User: What chemical problem does this site on YhbY, a ribosome assembly RNA-binding protein from Piscirickettsiaceae, pose for an 85-residue minibinder?

Target: MSKNQKLSIQQIKFLRGIAHGLNPVVTIGINGVTDSLMEEVESSLAHHELLKIKLAAAERDDRKTIIDHVVQQTGSQLVQSIGKVFVIFRAKEKSEIILPK

Starting binder: SIDEAKEEIAKLLRDYYFGDIEDEEDLKEVLKEFLKENPEAKERFYEILEEIKKNLEEYGFEDIPEEEVEDIIEDAEYAFEEINQ

The two are predicted to dock like this:
């Protein structure tokens, strides 16, 4: 699974430290995960590596399914999931975020 | 004391946000253990959360966006309700 894709606890804490200063740049609304939304998420990940996303319309029971779908489709890793907000990470080829060991 | 319990609950919530408590299940487990040892805080849990929400700077939440503090509180309330089932 995992090994080069799975973030360590220290790496997750490091990324959460960066993420708390970010604004949500993508909002998933009532239409859910559309092709247009996925294009927006892909573009944002390509530019930022670390992306905060707001689930504006999903009920609590549906949030995990949506998050899992986005993570799977983007090949990213989940950094944080709290309430209506989640954070994903995907290193780009010329990475700007240096993860701790 | 109840004041010490409020401070500890606030710390647990910050730890959850910053990753020392990794996810919602871990939050529930840590909270369950704490409230078992602190029955007064368990009885007044919602009051404590409201006080934290009204006094964010006092409880160390000034660096977390207020909307996201509300998200933390929502998860804590859900965890508490699961503990009491």
């Amino acid at each position: 699974m995992s090994k080069n894709q799975k973030l360590s606890i220290q790496q997750i804490k490091f990324l959460r430290g960066i993420a708390h200063g970010l604004n949500p740049v993508v909002t998933i609304g009532i239409n859910g995960v559309t092709d247009s939304l996925m294009e927006e998420v892909e573009s944002s990940l390509a530019h930022h590596e670390l992306l905060k996303i707001k689930l504006a319309a999903a009920e609590r029971d549906d949030r995990k399914t949506i998050i899992d779908h986005v993570v799977q489709q983007t090949g990213s890793q989940l950094v944080q999931s709290i309430g209506k907000v989640f954070v994903i990470f995907r290193a780009k080829e010329k990475s700007e975020i240096i993860l701790p060991k | 004391s109840i004041d010490e319990a409020k401070e500890e609950i606030a710390k647990l919530l910050r730890d959850y946000y910053f990753g020392d408590i990794e996810d919602e299940e871990d939050l529930k487990e840590v909270l369950k253990e704490f409230l078992k040892e602190n029955p007064e805080a368990k009885e007044r849990f919602y009051e404590i959360l409201e006080e934290i929400k009204k006094n964010l700077e006092e409880y160390g939440f000034e660096d977390i966006p207020e909307e996201e503090v509300e998200d933390i509180i929502e998860d804590a309330e859900y965890a508490f309700e699961e503990i009491n089932q």

Reply: The site mixes lysines and arginines with exposed isoleucines, so a binder must accommodate positive charge while covering nonpolar surface. All structures and binding outcomes here are computational estimates, not measurements.

User: What does E68D do?

Reply: Binder Glu68 rests against target Lys52 and forms a salt bridge with it. The mutation is predicted to impair binding. Asp68 keeps the bridge but loses the packing, perhaps because it is one carbon shorter.

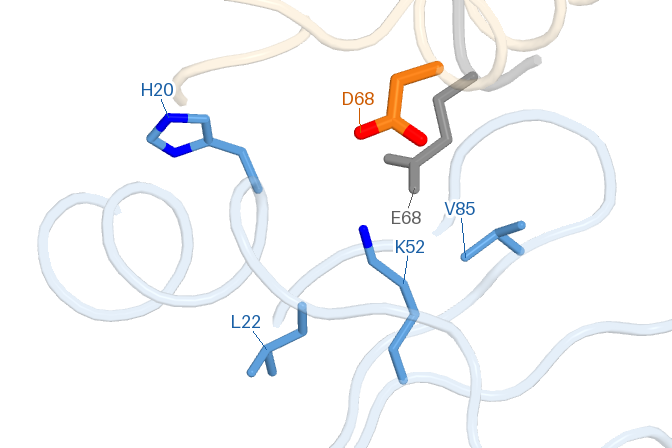
E68D near target His20, Leu22, Lys52 and Val85, with the old side chain gray, the new one orange and target residues blue. Throughout, dashed lines are the polar contacts of just the one model drawn; the text counts only contacts that most of the models share.

User: And E67S, next door?

Reply: Binder Glu67 pairs with target Lys54. Computed binding goes down. Ser67 finds no lasting partner, and the missing charge pair is a likely cause. Binder Tyr16 also loses its backbone hydrogen bond to target Arg16, and binder Glu68 its packing.

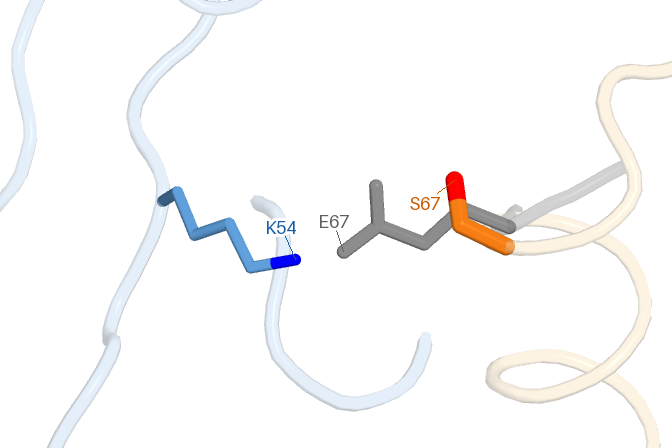
E67S beside target Lys54.

User: How about D26H?

Reply: Asp26, in binder helix 2, has no steady contact with the target. The mutant is a better predicted binder and becomes the parent sequence, on which subsequent mutations are made. His26 has no steady partner either, and binder Asp75 stops packing against target Ile82, so the contacts do not explain the gain.

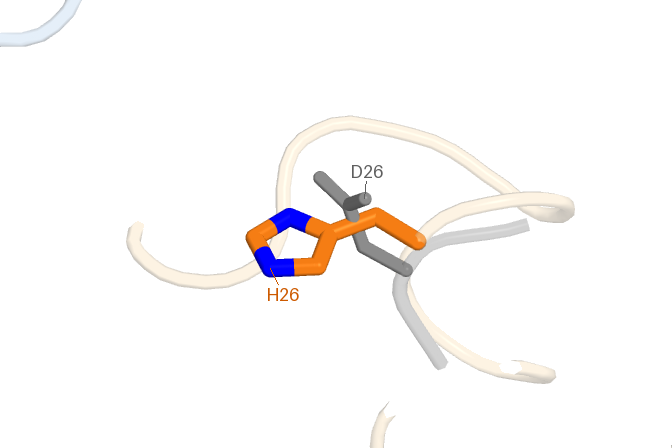
D26H, with no target residue near enough to draw.

User: What happens with Y78G?

Reply: Tyr78, in binder helix 4, lies against target Arg60. Predicted binding is much weaker. Gly78 hardly reaches the arginine, although binder Asp75 regains its packing. Losing the ring probably costs a useful surface, and glycine may also loosen the helix.

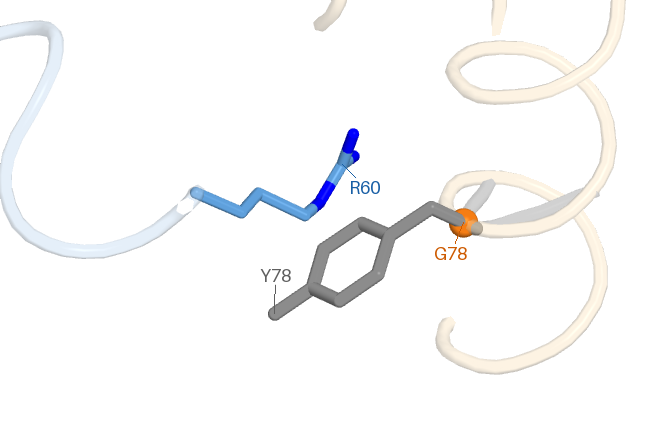
Y78G beside target Arg60.

User: And G19H?

Reply: Gly19, in a binder loop, only grazes target Ile9, Lys13 and Arg16. Computed binding goes down sharply. His19 presses against target Arg16 and Gln80, but binder Tyr16 loses its backbone hydrogen bond, Asp20 its salt bridge and Glu22 its packing. A bulky residue here seems to displace its neighbors.

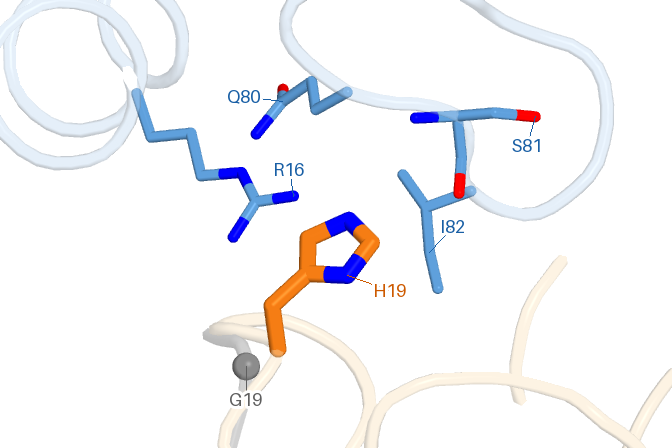
G19H with target Arg16, Gln80, Ser81 and Ile82, the old binder superimposed on the new pose.

User: What about Y16Q?

Reply: Tyr16, in binder helix 1, covers target Ile82 and makes a backbone hydrogen bond to target Arg16. This mutant is far inferior by the score. It cannot be placed reliably on the target, so its contacts are unknown. Polar glutamine may be a poor cover for isoleucine.

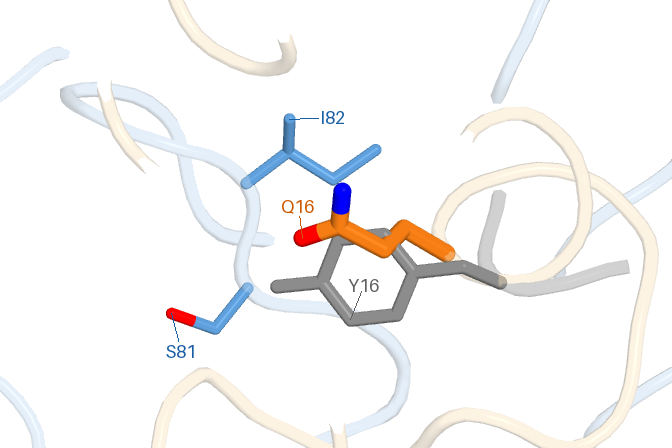
Y16Q near target Ser81 and Ile82.

User: What does E68D do now that the binder carries His26?

Reply: In this parent sequence, Glu68 makes only the salt bridge to target Lys52. Predicted binding is again weaker. Asp68 retains the bridge and binder Asp75 regains packing against target Ile82, so the contacts offer no clear reason. Glutamate's reach may allow better geometry.

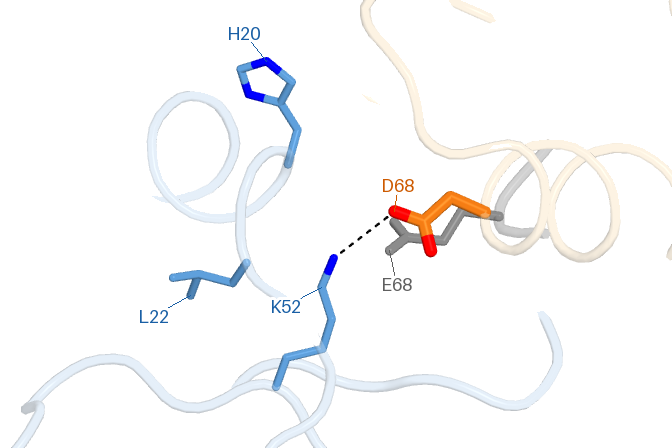
E68D near target His20, Leu22 and Lys52.

User: How does Y78I fare?

Reply: It replaces the binder ring lying on target Arg60, and gives a much poorer predicted binder. Ile78 still touches the arginine, suggesting that nonpolar contact alone is insufficient. An aromatic face can attract a guanidinium group in a way that isoleucine cannot.

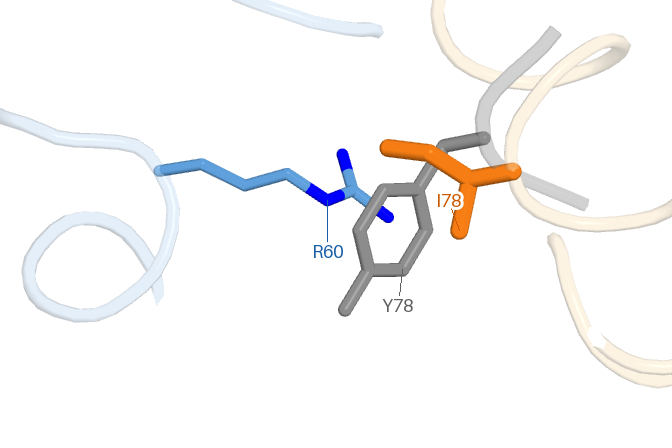
Y78I beside target Arg60.

User: What about Y16M, F18T and D20Y together?

Reply: Binder Tyr16 contacts target Arg16 and Ile82, binder Phe18 leans on target His20, and binder Asp20 packs and pairs with target Lys13. The combination is predicted to impair binding severely. No trustworthy bound arrangement emerges. Two rings and a charge are replaced at once, so no single mutation can be blamed.

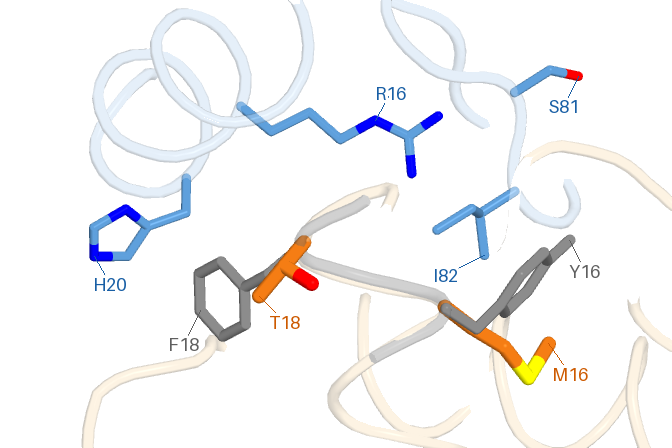
Y16M and F18T with target Arg16, His20, Ser81 and Ile82, the mutant superimposed on the earlier design's pose.

User: And F18Y, D71N and E74D?

Reply: Binder Phe18 touches target His20. In helix 4, Asp71 sits against target Ile82 and Gly83 and hydrogen-bonds to the Lys84 backbone, while binder Glu74 pairs with target Arg63. Computed binding goes down. Tyr18 and Asp74 only skim the target, and Asn71 keeps the packing without the hydrogen bond. Together these losses apparently outweigh new hydrogen bonds from binder Tyr17 and Asp63 to target His20.

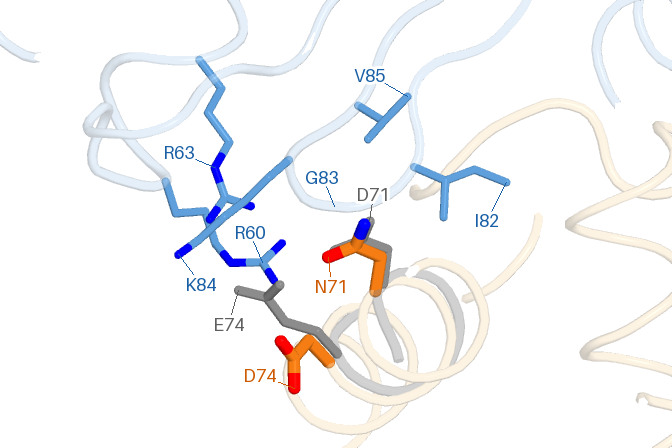
D71N and E74D among target Arg60, Arg63, Ile82, Gly83, Lys84 and Val85.

User: What does F18W do alone?

Reply: Phe18, in binder helix 1, rests on target His20. The mutation is predicted to improve binding and joins D26H in the parent sequence. Trp18 covers target Gly17 as well as His20. Glycine leaves the target helix's surface open, which probably suits the broader ring.

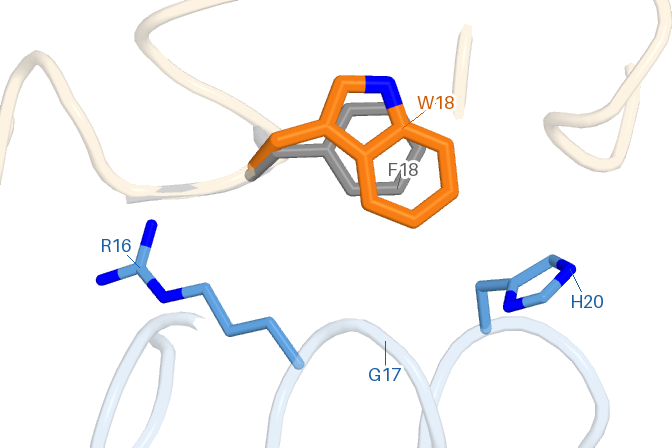
F18W near target Arg16, Gly17 and His20.

User: How about E22Q, D71Y and E74Q?

Reply: Binder loop residue Glu22 touches target Ile9 and has a backbone hydrogen bond to target Arg16. Binder Asp71 meets target Ile82, Gly83 and the Lys84 backbone, and binder Glu74 now bridges to target Arg60 and Arg63. Predicted binding is stronger, and all three mutations enter the parent sequence.

Gln22 preserves both contacts, while Gln74 gives up the salt bridges. Tyr71 loses the hydrogen bond but spreads across target Ile82, Gly83, Lys84 and Val85. That wider coverage could contribute, though no mutant isolates it.

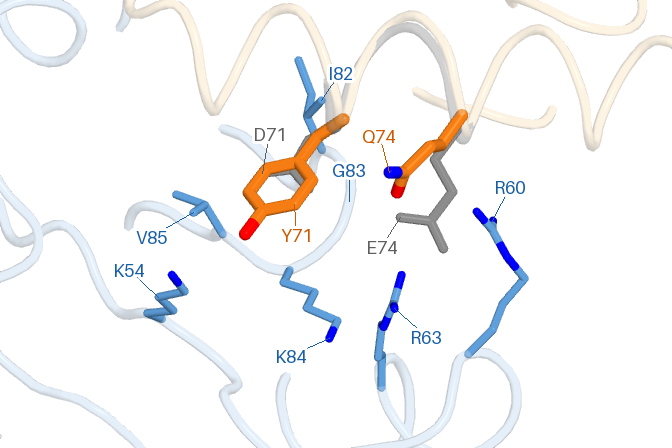
D71Y and E74Q among target Lys54, Arg60, Arg63, Ile82, Gly83, Lys84 and Val85.

User: And D20N?

Reply: Binder Asp20 lies against target Lys13 in a salt bridge. The mutant is inferior by the score. Asn20 still packs there and makes a hydrogen bond, which suggests that the charge itself matters.

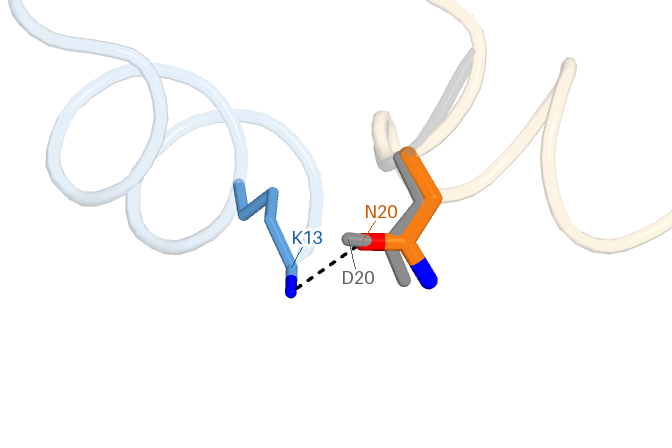
D20N beside target Lys13.

User: What happens with W18D?

Reply: Binder Trp18 spans target Gly17 and His20. Computed binding drops steeply. Asp18 merely brushes target Lys13 and Arg16. Binder Asp63 picks up contacts with target His20, but binder Tyr17 loses a backbone hydrogen bond to target Arg16. Despite the positive charges nearby, this position seems to need a broad ring.

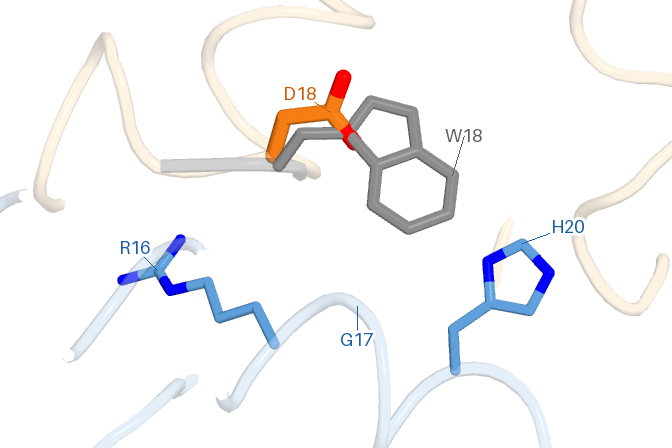
W18D near target Arg16, Gly17 and His20.

User: What about W18T, G19Y and Q22M?

Reply: Binder Trp18 covers target Gly17 and His20, binder Gly19 grazes target Ile9, Lys13 and Arg16, and binder Gln22 contacts target Ile9 and Arg16. The result is a far poorer predicted binder.

Thr18 makes little contact, Met22 keeps only the backbone hydrogen bond, and Tyr19 settles on target Ile9, Ile12, Lys13 and Arg16. Target His20 gains other partners, but binder Tyr17 lets go of target Arg16 and Ile82, and binder Asp20 loses its packing. Bulk at position 19 may again shift the interface, though the three effects cannot be separated.

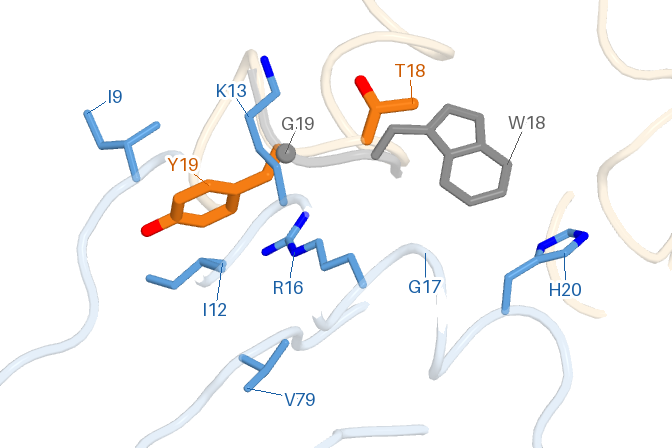
G19Y and W18T among target Ile9, Ile12, Lys13, Arg16, Gly17, His20 and Val79.

User: And Y78W?

Reply: Binder Tyr78 rests on target Arg60. Predicted binding is essentially unchanged, so the parent sequence keeps tyrosine. Trp78 makes the same contact, consistent with either aromatic ring supplying what glycine and isoleucine lack.

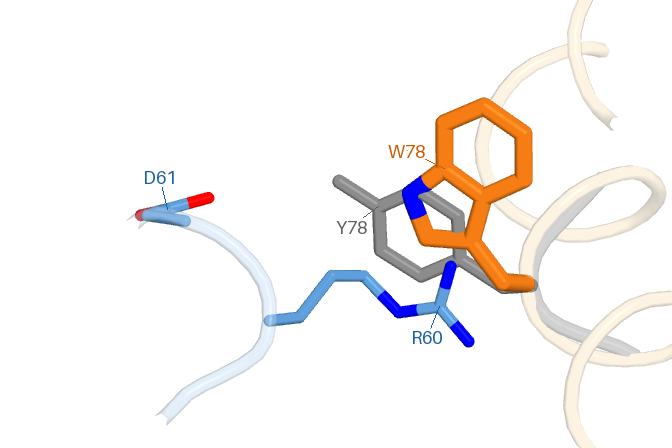
Y78W near target Arg60 and Asp61.

User: Which design is best overall?

Reply: The one carrying F18W, E22Q, D26H, D71Y and E74Q. It is a far better predicted binder than the start, and its interface is modelled with confidence.

Final binder: SIDEAKEEIAKLLRDYYWGDIQDEEHLKEVLKEFLKENPEAKERFYEILEEIKKNLEEYGFEDIPEEEVEYIIQDAEYAFEEINQ

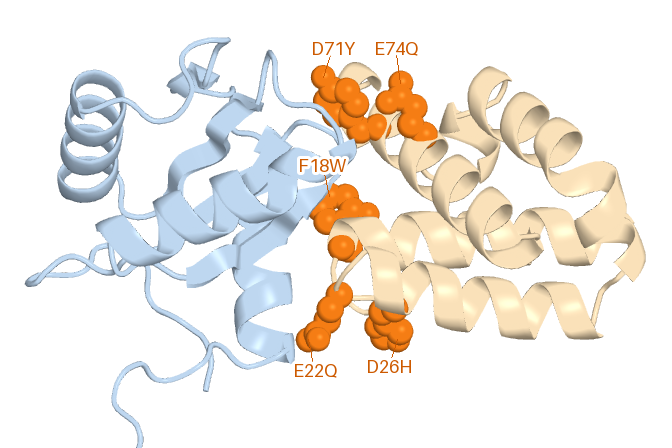
The final complex, with the target pale blue, the binder pale orange and side chains that differ from the start as orange spheres.

User: So what does this target want from a binder?

Reply: The predictions favor aromatic packing bordered by well-placed acids. Binder Tyr16, Tyr17, Tyr71 and Ile72 gather around target Ile82, although Tyr71 arrives only as part of a group. Binder position 18 does best with tryptophan over target Gly17 and His20, and position 78 with tyrosine or tryptophan against target Arg60.

They also favor aspartate at binder position 20 and glutamates at 67 and 68, facing target Lys13, Lys54 and Lys52 respectively. Binder Glu24 and Asp75 pair with target Arg60, but neither is varied. Not every acid is required, since the best design has neutral residues at 22, 71 and 74.

For predicted binding, avoid replacing binder Gly19 with a bulky residue, removing the rings at 16, 18 or 78, neutralizing Asp20 or Glu67, or shortening Glu68.